Biochemist: The target is Ybl169 from Escherichia coli, possibly a single domain of it: MAVSTADNLGTAFVDNYGTLTLNSTSAWQLTNNISGYGNVRKTGAGALNISDNAKWTGMTDIIQGTVILGNADSPVMLGSNQVIVEEQGKLSGFGGVAGNLSIVV

The starting nanobody, numbered sequentially along the chain, is: QVQLVESGGGLVQPGGSLRLSCAASGFELKKFFSYWVRQAPGKGPEWLSHMNKSKTVHKYTDSVKGRFTISRDNAKNTLYLQMNSLKPDDTAVYYCVAVLFRDQIIQYWGQGTQVTVSS

Predicted structure:
Amino acid sequence: MAVSTADNLGTAFVDNYGTLTLNSTSAWQLTNNISGYGNVRKTGAGALNISDNAKWTGMTDIIQGTVILGNADSPVMLGSNQVIVEEQGKLSGFGGVAGNLSIVV
Amino acid sequence: QVQLVESGGGLVQPGGSLRLSCAASGFELKKFFSYWVRQAPGKGPEWLSHMNKSKTVHKYTDSVKGRFTISRDNAKNTLYLQMNSLKPDDTAVYYCVAVLFRDQIIQYWGQGTQVTVSS
Repeated sequence: MAVSTADNLGTAFVDNYGTLTLNSTSAWQLTNNISGYGNVRKTGAGALNISDNAKWTGMTDIIQGTVILGNADSPVMLGSNQVIVEEQGKLSGFGGVAGNLSIVV
Repeated sequence: QVQLVESGGGLVQPGGSLRLSCAASGFELKKFFSYWVRQAPGKGPEWLSHMNKSKTVHKYTDSVKGRFTISRDNAKNTLYLQMNSLKPDDTAVYYCVAVLFRDQIIQYWGQGTQVTVSS
């Protein structure tokens, strides 16, 4: 499933057992609860801001643009078992990564 | 060489106390956001609390609020977790984590220290 705006997911709870592509072509504050053992791919040049709703355990592949974890008052531990930050991707914000972290240079 | 080394874990009875230490070497802990994270068997990691560069403590999780206290000694380059009123549910491996977001994330983890709360 590929989603390019916050409105494409509405407010639904998402239980992902496959691959979910979050294509943020502009700034997107993700408000949905996303869980499951499936993989998440971040694409698009826009920043994707996530909160403690980032509960998926599968791989996170940051292909392009910035993923922003939480804020100073509410840091986010990304629970993904593996996070890959691709050459065009960036991980920023407040918090950290619980699983394996690989940064492609 | 960058290193985080946790210590102070062990076996303790319910109601007891432990003080965990996390000694950093190869970098200045005060320049990083510092975290204590625990992982119980079969569960995902749980962020307990964090301390920013200025020693401002942000939010404890509800499960430990009022019982655990995070602190940092910049001269010793060491992060601490004081754990009081320990419960069996506090049984976990406790990790010290230091994170800096610059052009890209820089994240260091210790190897963890086991805390077991059991009668």

Structural biologist: All structures and effects on binding here are a model's predictions, presumably reasonable guesses, and none is measured.

Biochemist: What does V99I do, in the binder's CDR3?

Structural biologist: Val99 rests against target Gly95. The replacement is expected to hurt badly. No reliable binding mode emerges, perhaps because there is no room for an extra methyl group so near the target's backbone.

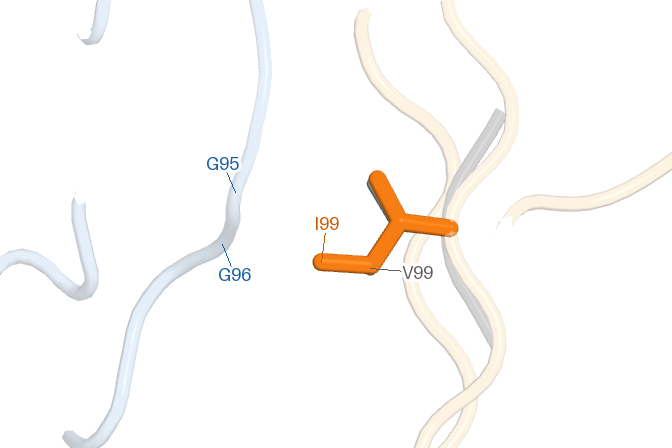
V99I overlaid on the parent pose near target Gly95 and Gly96, with the old side chain gray, the new one orange and target residues blue. Throughout, dashed lines are the polar contacts of just the one model drawn; some don't hold up in repeat predictions, and the text doesn't count them.

Biochemist: And I105W, in the same loop?

Structural biologist: Ile105 touches target Leu91 and Leu101. Tryptophan is predicted to be tolerated, with little change. It spreads over target Leu69, Leu91, Ser92, Gly93 and Gly95, but binder Phe101 loses its hold on Gly93 through Gly95. The two aromatics seem to compete for one surface.

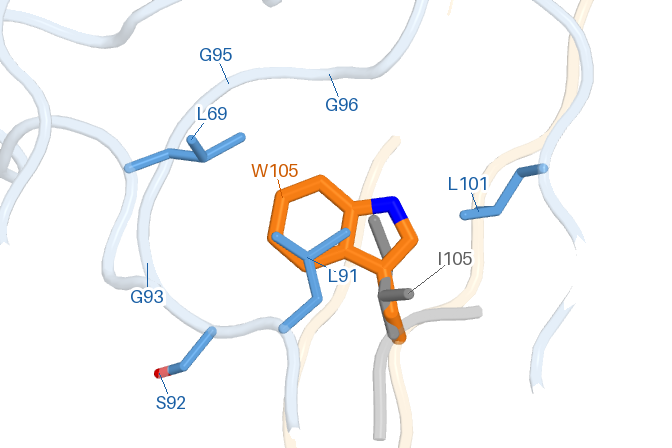
I105W with target Leu69, Leu91, Gly93 and Gly95.

Biochemist: What about F101N?

Structural biologist: Phe101 covers the target from Leu91 to Gly95. This mutant is expected to be a much weaker binder. The model cannot place it convincingly, probably because small, polar asparagine leaves that stretch bare.

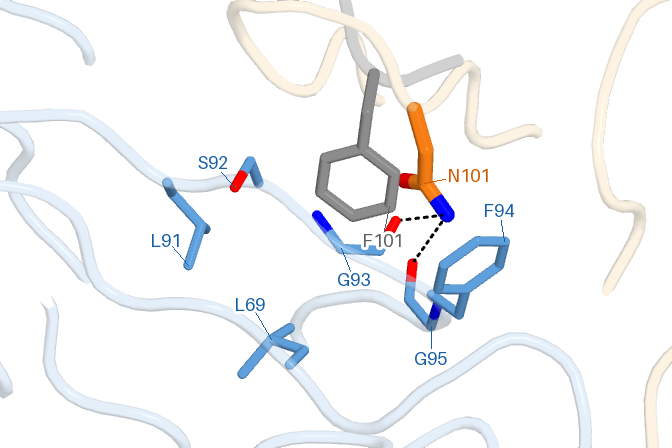
F101N beside target Leu91 through Gly95.

Biochemist: Suppose F101N and I105W come together.

Structural biologist: That changes both residues touching target Leu91. The pair is predicted to be advantageous, and this mutant becomes the parent sequence. Trp105 covers the same patch as before, while Asn101 hydrogen-bonds to the backbone of target Gly93. Neither replacement helps alone, so I infer that tryptophan takes over the packing and asparagine makes room for it.

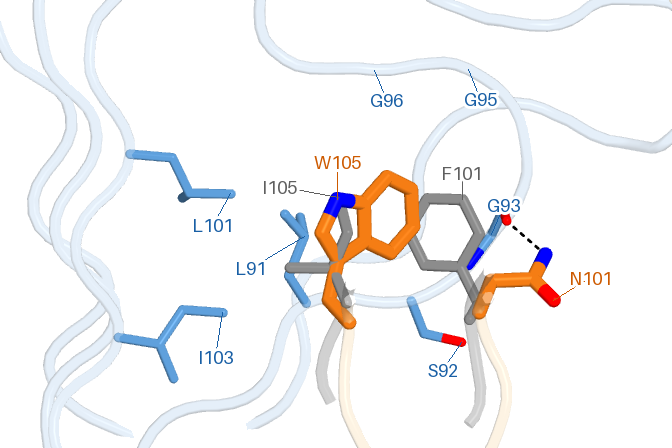
F101N and I105W with target Leu91, Ser92, Gly93 and Gly95.

Biochemist: Next is D103R, also in CDR3.

Structural biologist: Asp103 only grazes target Lys90, yet the replacement is expected to reduce affinity sharply. No dependable complex is predicted. A positive charge near that lysine may be repelled, though so faint a contact is thin evidence.

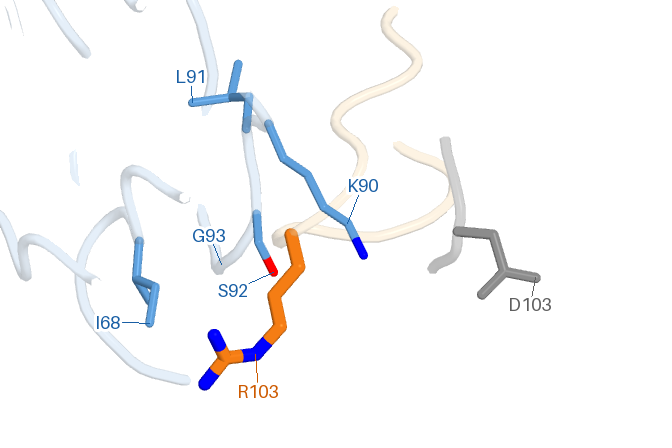
D103R overlaid on the parent pose near target Lys90.

Biochemist: How does W105F fare?

Structural biologist: Trp105 spans the patch from target Leu69 and Leu91 to Gly95. Phenylalanine is predicted to be highly damaging. The binder's placement becomes uncertain, suggesting that a single ring covers too little once position 101 is small.

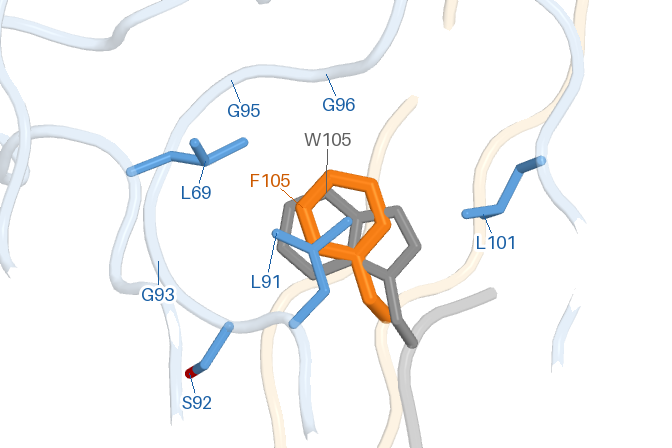
W105F with target Leu69, Leu91, Gly93 and Gly95.

Biochemist: In CDR1, what about F33Y with Y35W?

Structural biologist: Phe33 lies against target Phe94, while Tyr35 touches target Pro75 and Gly95 and hydrogen-bonds to the latter's backbone. Together the replacements are expected to hurt considerably. Both new rings keep those packing partners, but the hydrogen bond disappears and binder Trp47 shifts from target Pro75 to Gly96. Added bulk may disturb the fit, though I can't apportion blame.

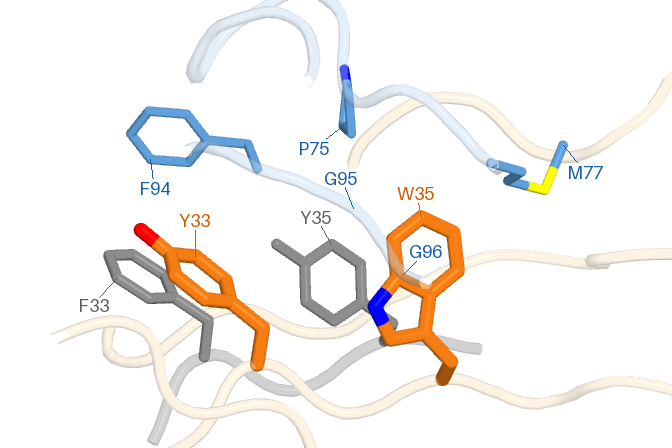
F33Y and Y35W with target Pro75, Phe94 and Gly95.

Biochemist: Back in CDR3, what does Q107R do?

Structural biologist: Gln107 hydrogen-bonds to the backbone of target Val97 and nestles against Val97 and Leu101. With arginine, a far weaker binder is expected. It has no trustworthy pose; a long, charged side chain probably suits this nonpolar spot poorly.

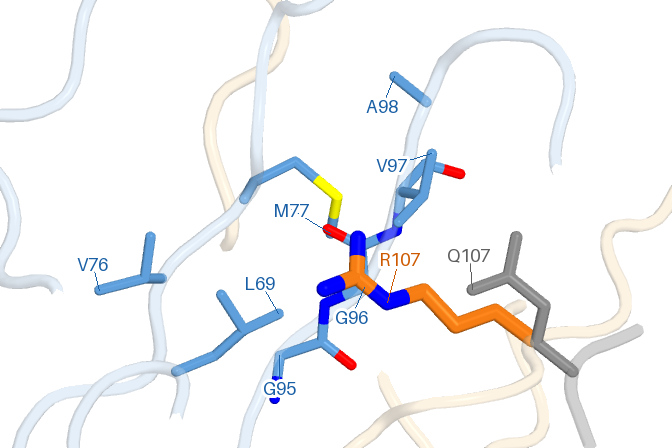
Q107R overlaid on the parent pose near target Gly96 and Val97.

Biochemist: And K59P with N101Y?

Structural biologist: Lys59, in CDR2, contacts target Asp73, and Asn101 bonds to the backbone of target Gly93. The combination is expected to reduce affinity. Pro59 makes no lasting contact, Tyr101 leans on target Ser92, and binder His50 loses its hydrogen bond to target Ala72. Giving up these polar contacts is a plausible cause, but either replacement could be responsible.

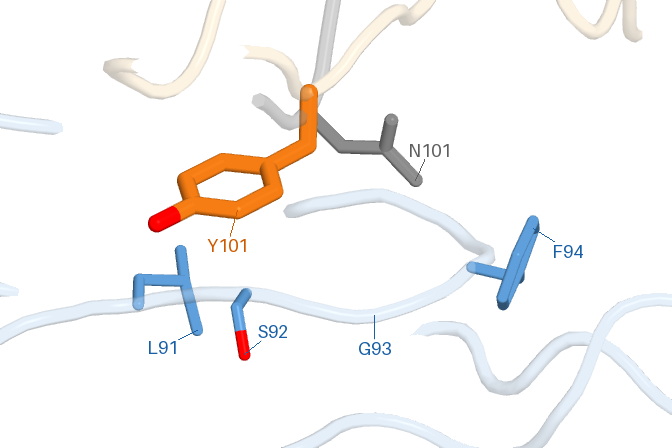
N101Y beside target Ser92, Gly93 and Phe94.

Biochemist: What happens with D103K and Q107K?

Structural biologist: Asp103 sits at the fringe by target Lys90, and Gln107 holds target Val97. The pair is predicted to be very damaging. No clear binding mode remains, which echoes the arginine mutants and hints that positive charge is unwelcome at these positions.

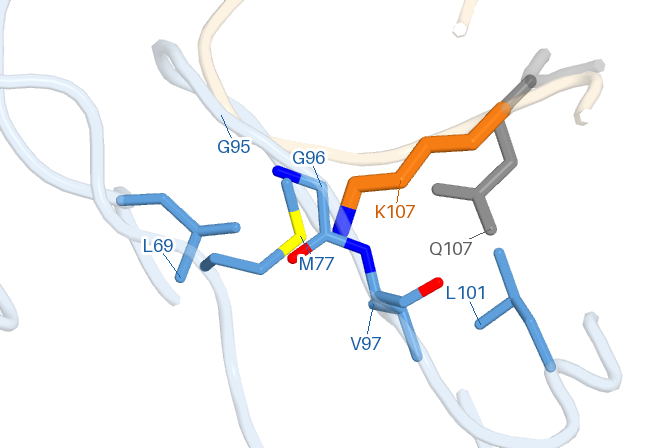
Q107K overlaid on the parent pose near target Val97 and Leu101.

Biochemist: What about Y35M?

Structural biologist: Tyr35 meets target Pro75 and bonds to Gly95. Methionine is expected to leave affinity about the same, so the parent sequence stays. It touches target Met77 and Gly95, and binder Asn101 gains a hydrogen bond to target Ser92. Flexible packing may make up for the lost tyrosine bond.

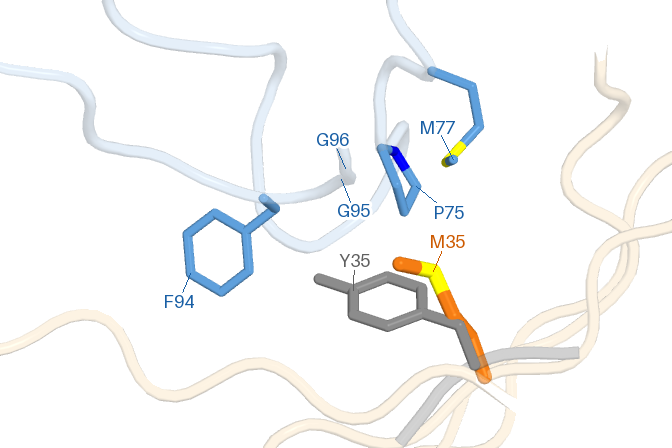
Y35M with target Pro75, Met77 and Gly95.

Biochemist: Then D103N with Q107L?

Structural biologist: Again these are the residues by target Lys90 and Val97. The mutant is expected to be a much weaker binder. It finds no convincing pose despite adding no positive side chain. Losing the glutamine's hydrogen bond or the aspartate's charge could each matter.

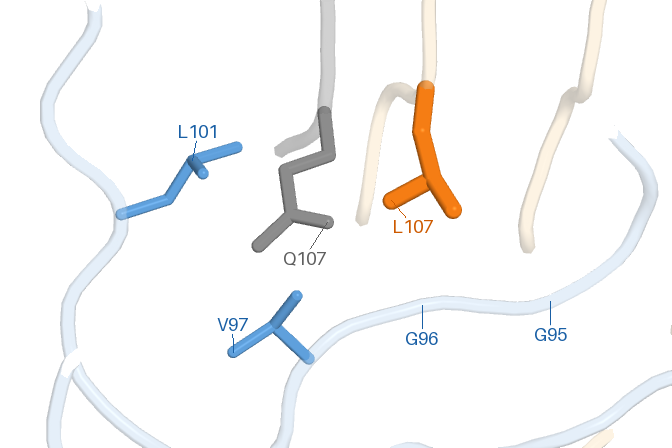
Q107L with target Val97 and Leu101.

Biochemist: How about Y35F?

Structural biologist: This removes the hydroxyl from the tyrosine bonded to target Gly95, and it is expected to hurt. The ring still touches target Pro75 and Gly95, but the bond is gone, as are the contacts of binder Pro45 with target Met77 and binder Gln107 with target Leu101. Unlike methionine, a rigid ring perhaps cannot adjust to compensate.

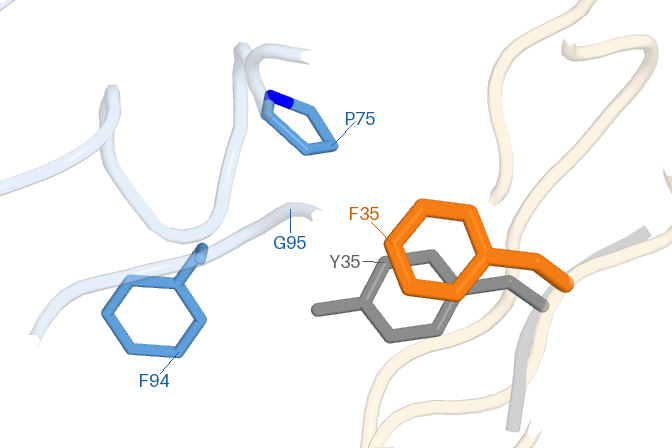
Y35F with target Pro75, Phe94 and Gly95.

Biochemist: What does K31D do, in CDR1?

Structural biologist: Lys31 has no consistent contact with the target. The replacement is expected to enhance affinity greatly, and it joins the parent sequence. Asp31 makes no lasting contact either, although binder Asn101 now hydrogen-bonds to target Ser92. That bond also appears with Y35M, without benefit, so the contacts don't explain the gain. Overall charge or loop shape might contribute.

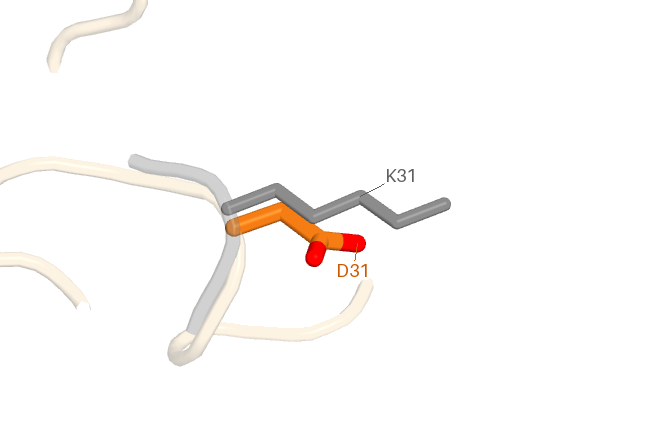
K31D, with no target residue close enough to be drawn.

Biochemist: And T56S with N101D?

Structural biologist: Thr56, in CDR2, has no stable partner on the target, while Asn101 bonds to target Ser92. A large loss of affinity is expected. The model settles on no pose. Aspartate cannot donate a hydrogen bond as asparagine can, which may matter, but T56S could contribute too.

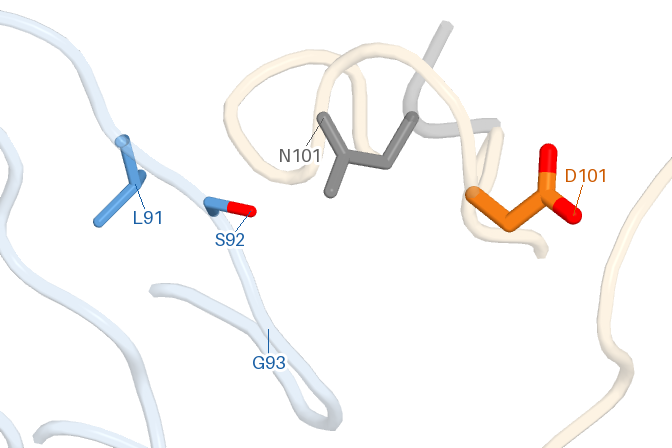
N101D overlaid on the parent pose near target Ser92 and Gly93.

Biochemist: What about Y35W with V99I?

Structural biologist: Tyr35 now touches target Pro75, Met77 and Gly95, keeping its backbone bond, and Val99 just brushes Gly95. This pair is predicted to be severely damaging. Trp35 retains only Pro75, Ile99 skims Gly95 and Gly96, and binder Val37 and Pro45 lose target Met77. Larger side chains probably prop the surfaces apart.

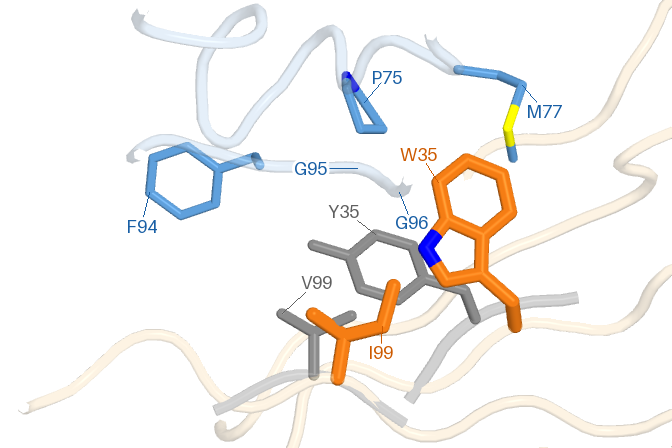
Y35W and V99I with target Pro75, Met77, Gly95 and Gly96.

Biochemist: How do W105Q and Q107F fare together?

Structural biologist: Trp105 covers the patch around target Leu91, and Gln107 bonds to target Val97. Replacing both is expected to hurt greatly. No credible complex results, presumably because the broad ring and the backbone bond vanish at once.

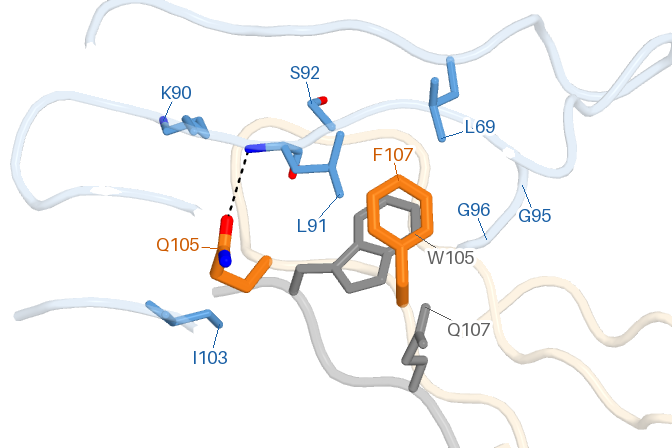
W105Q and Q107F with target Leu69, Leu91 and Gly95.

Biochemist: And V99Q with Q107M?

Structural biologist: Val99 lightly touches target Gly95, and Gln107 lies against target Val97 and Leu101. Here a far weaker binder is expected. Its placement is unresolved. Glutamine may crowd position 99, and methionine lacks the amide at 107, but the effects can't be separated.

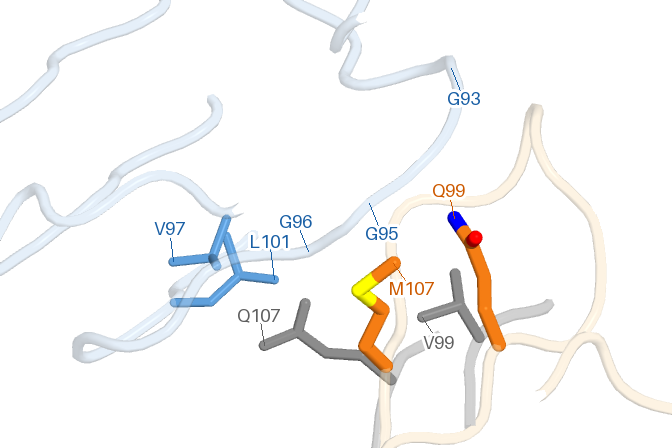
V99Q and Q107M overlaid on the parent pose near target Gly95, Val97 and Leu101.

Biochemist: Which design comes out best?

Structural biologist: The one carrying K31D, F101N and I105W, which has a confidently modelled interface and is expected to be a much stronger binder than the start: QVQLVESGGGLVQPGGSLRLSCAASGFELKDFFSYWVRQAPGKGPEWLSHMNKSKTVHKYTDSVKGRFTISRDNAKNTLYLQMNSLKPDDTAVYYCVAVLNRDQWIQYWGQGTQVTVSS

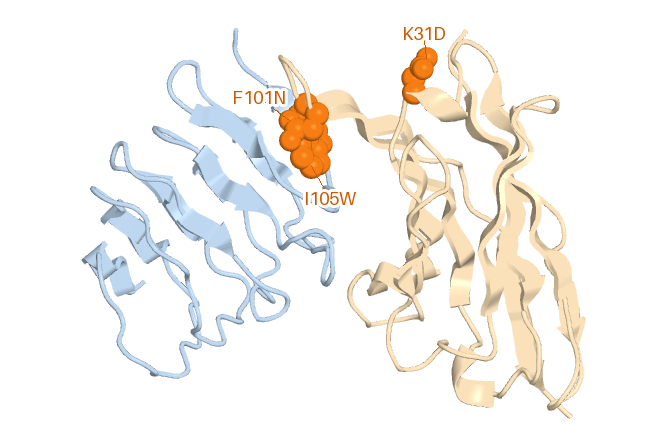
The final complex, with the target pale blue, the binder pale orange and side chains that differ from the start as orange spheres.

Biochemist: So what does this target want from a binder?

Structural biologist: The predictions favor tryptophan at binder position 105, covering target Leu69 and Leu91 and the neighboring glycines, paired with a small asparagine at 101 bonding to target Ser92. They favor glutamine at 107 for the backbone of target Val97, and tyrosine at 35 for that of Gly95, with methionine an acceptable alternative. Valine is preferred at 99 and aspartate at both 31 and 103, though the reason at 31 is unclear.

Around these, binder Phe33 meets target Phe94, His50 bonds to target Ala72, and Lys59 forms a salt bridge with target Asp73. Framework residues Val37, Pro45, Trp47 and Trp109 together cover target Pro75, Met77 and Ala98. The predictions argue against extra bulk at 35 or 99, phenylalanine at 35, positive charge at 103 or 107, and shrinking 101 without tryptophan at 105.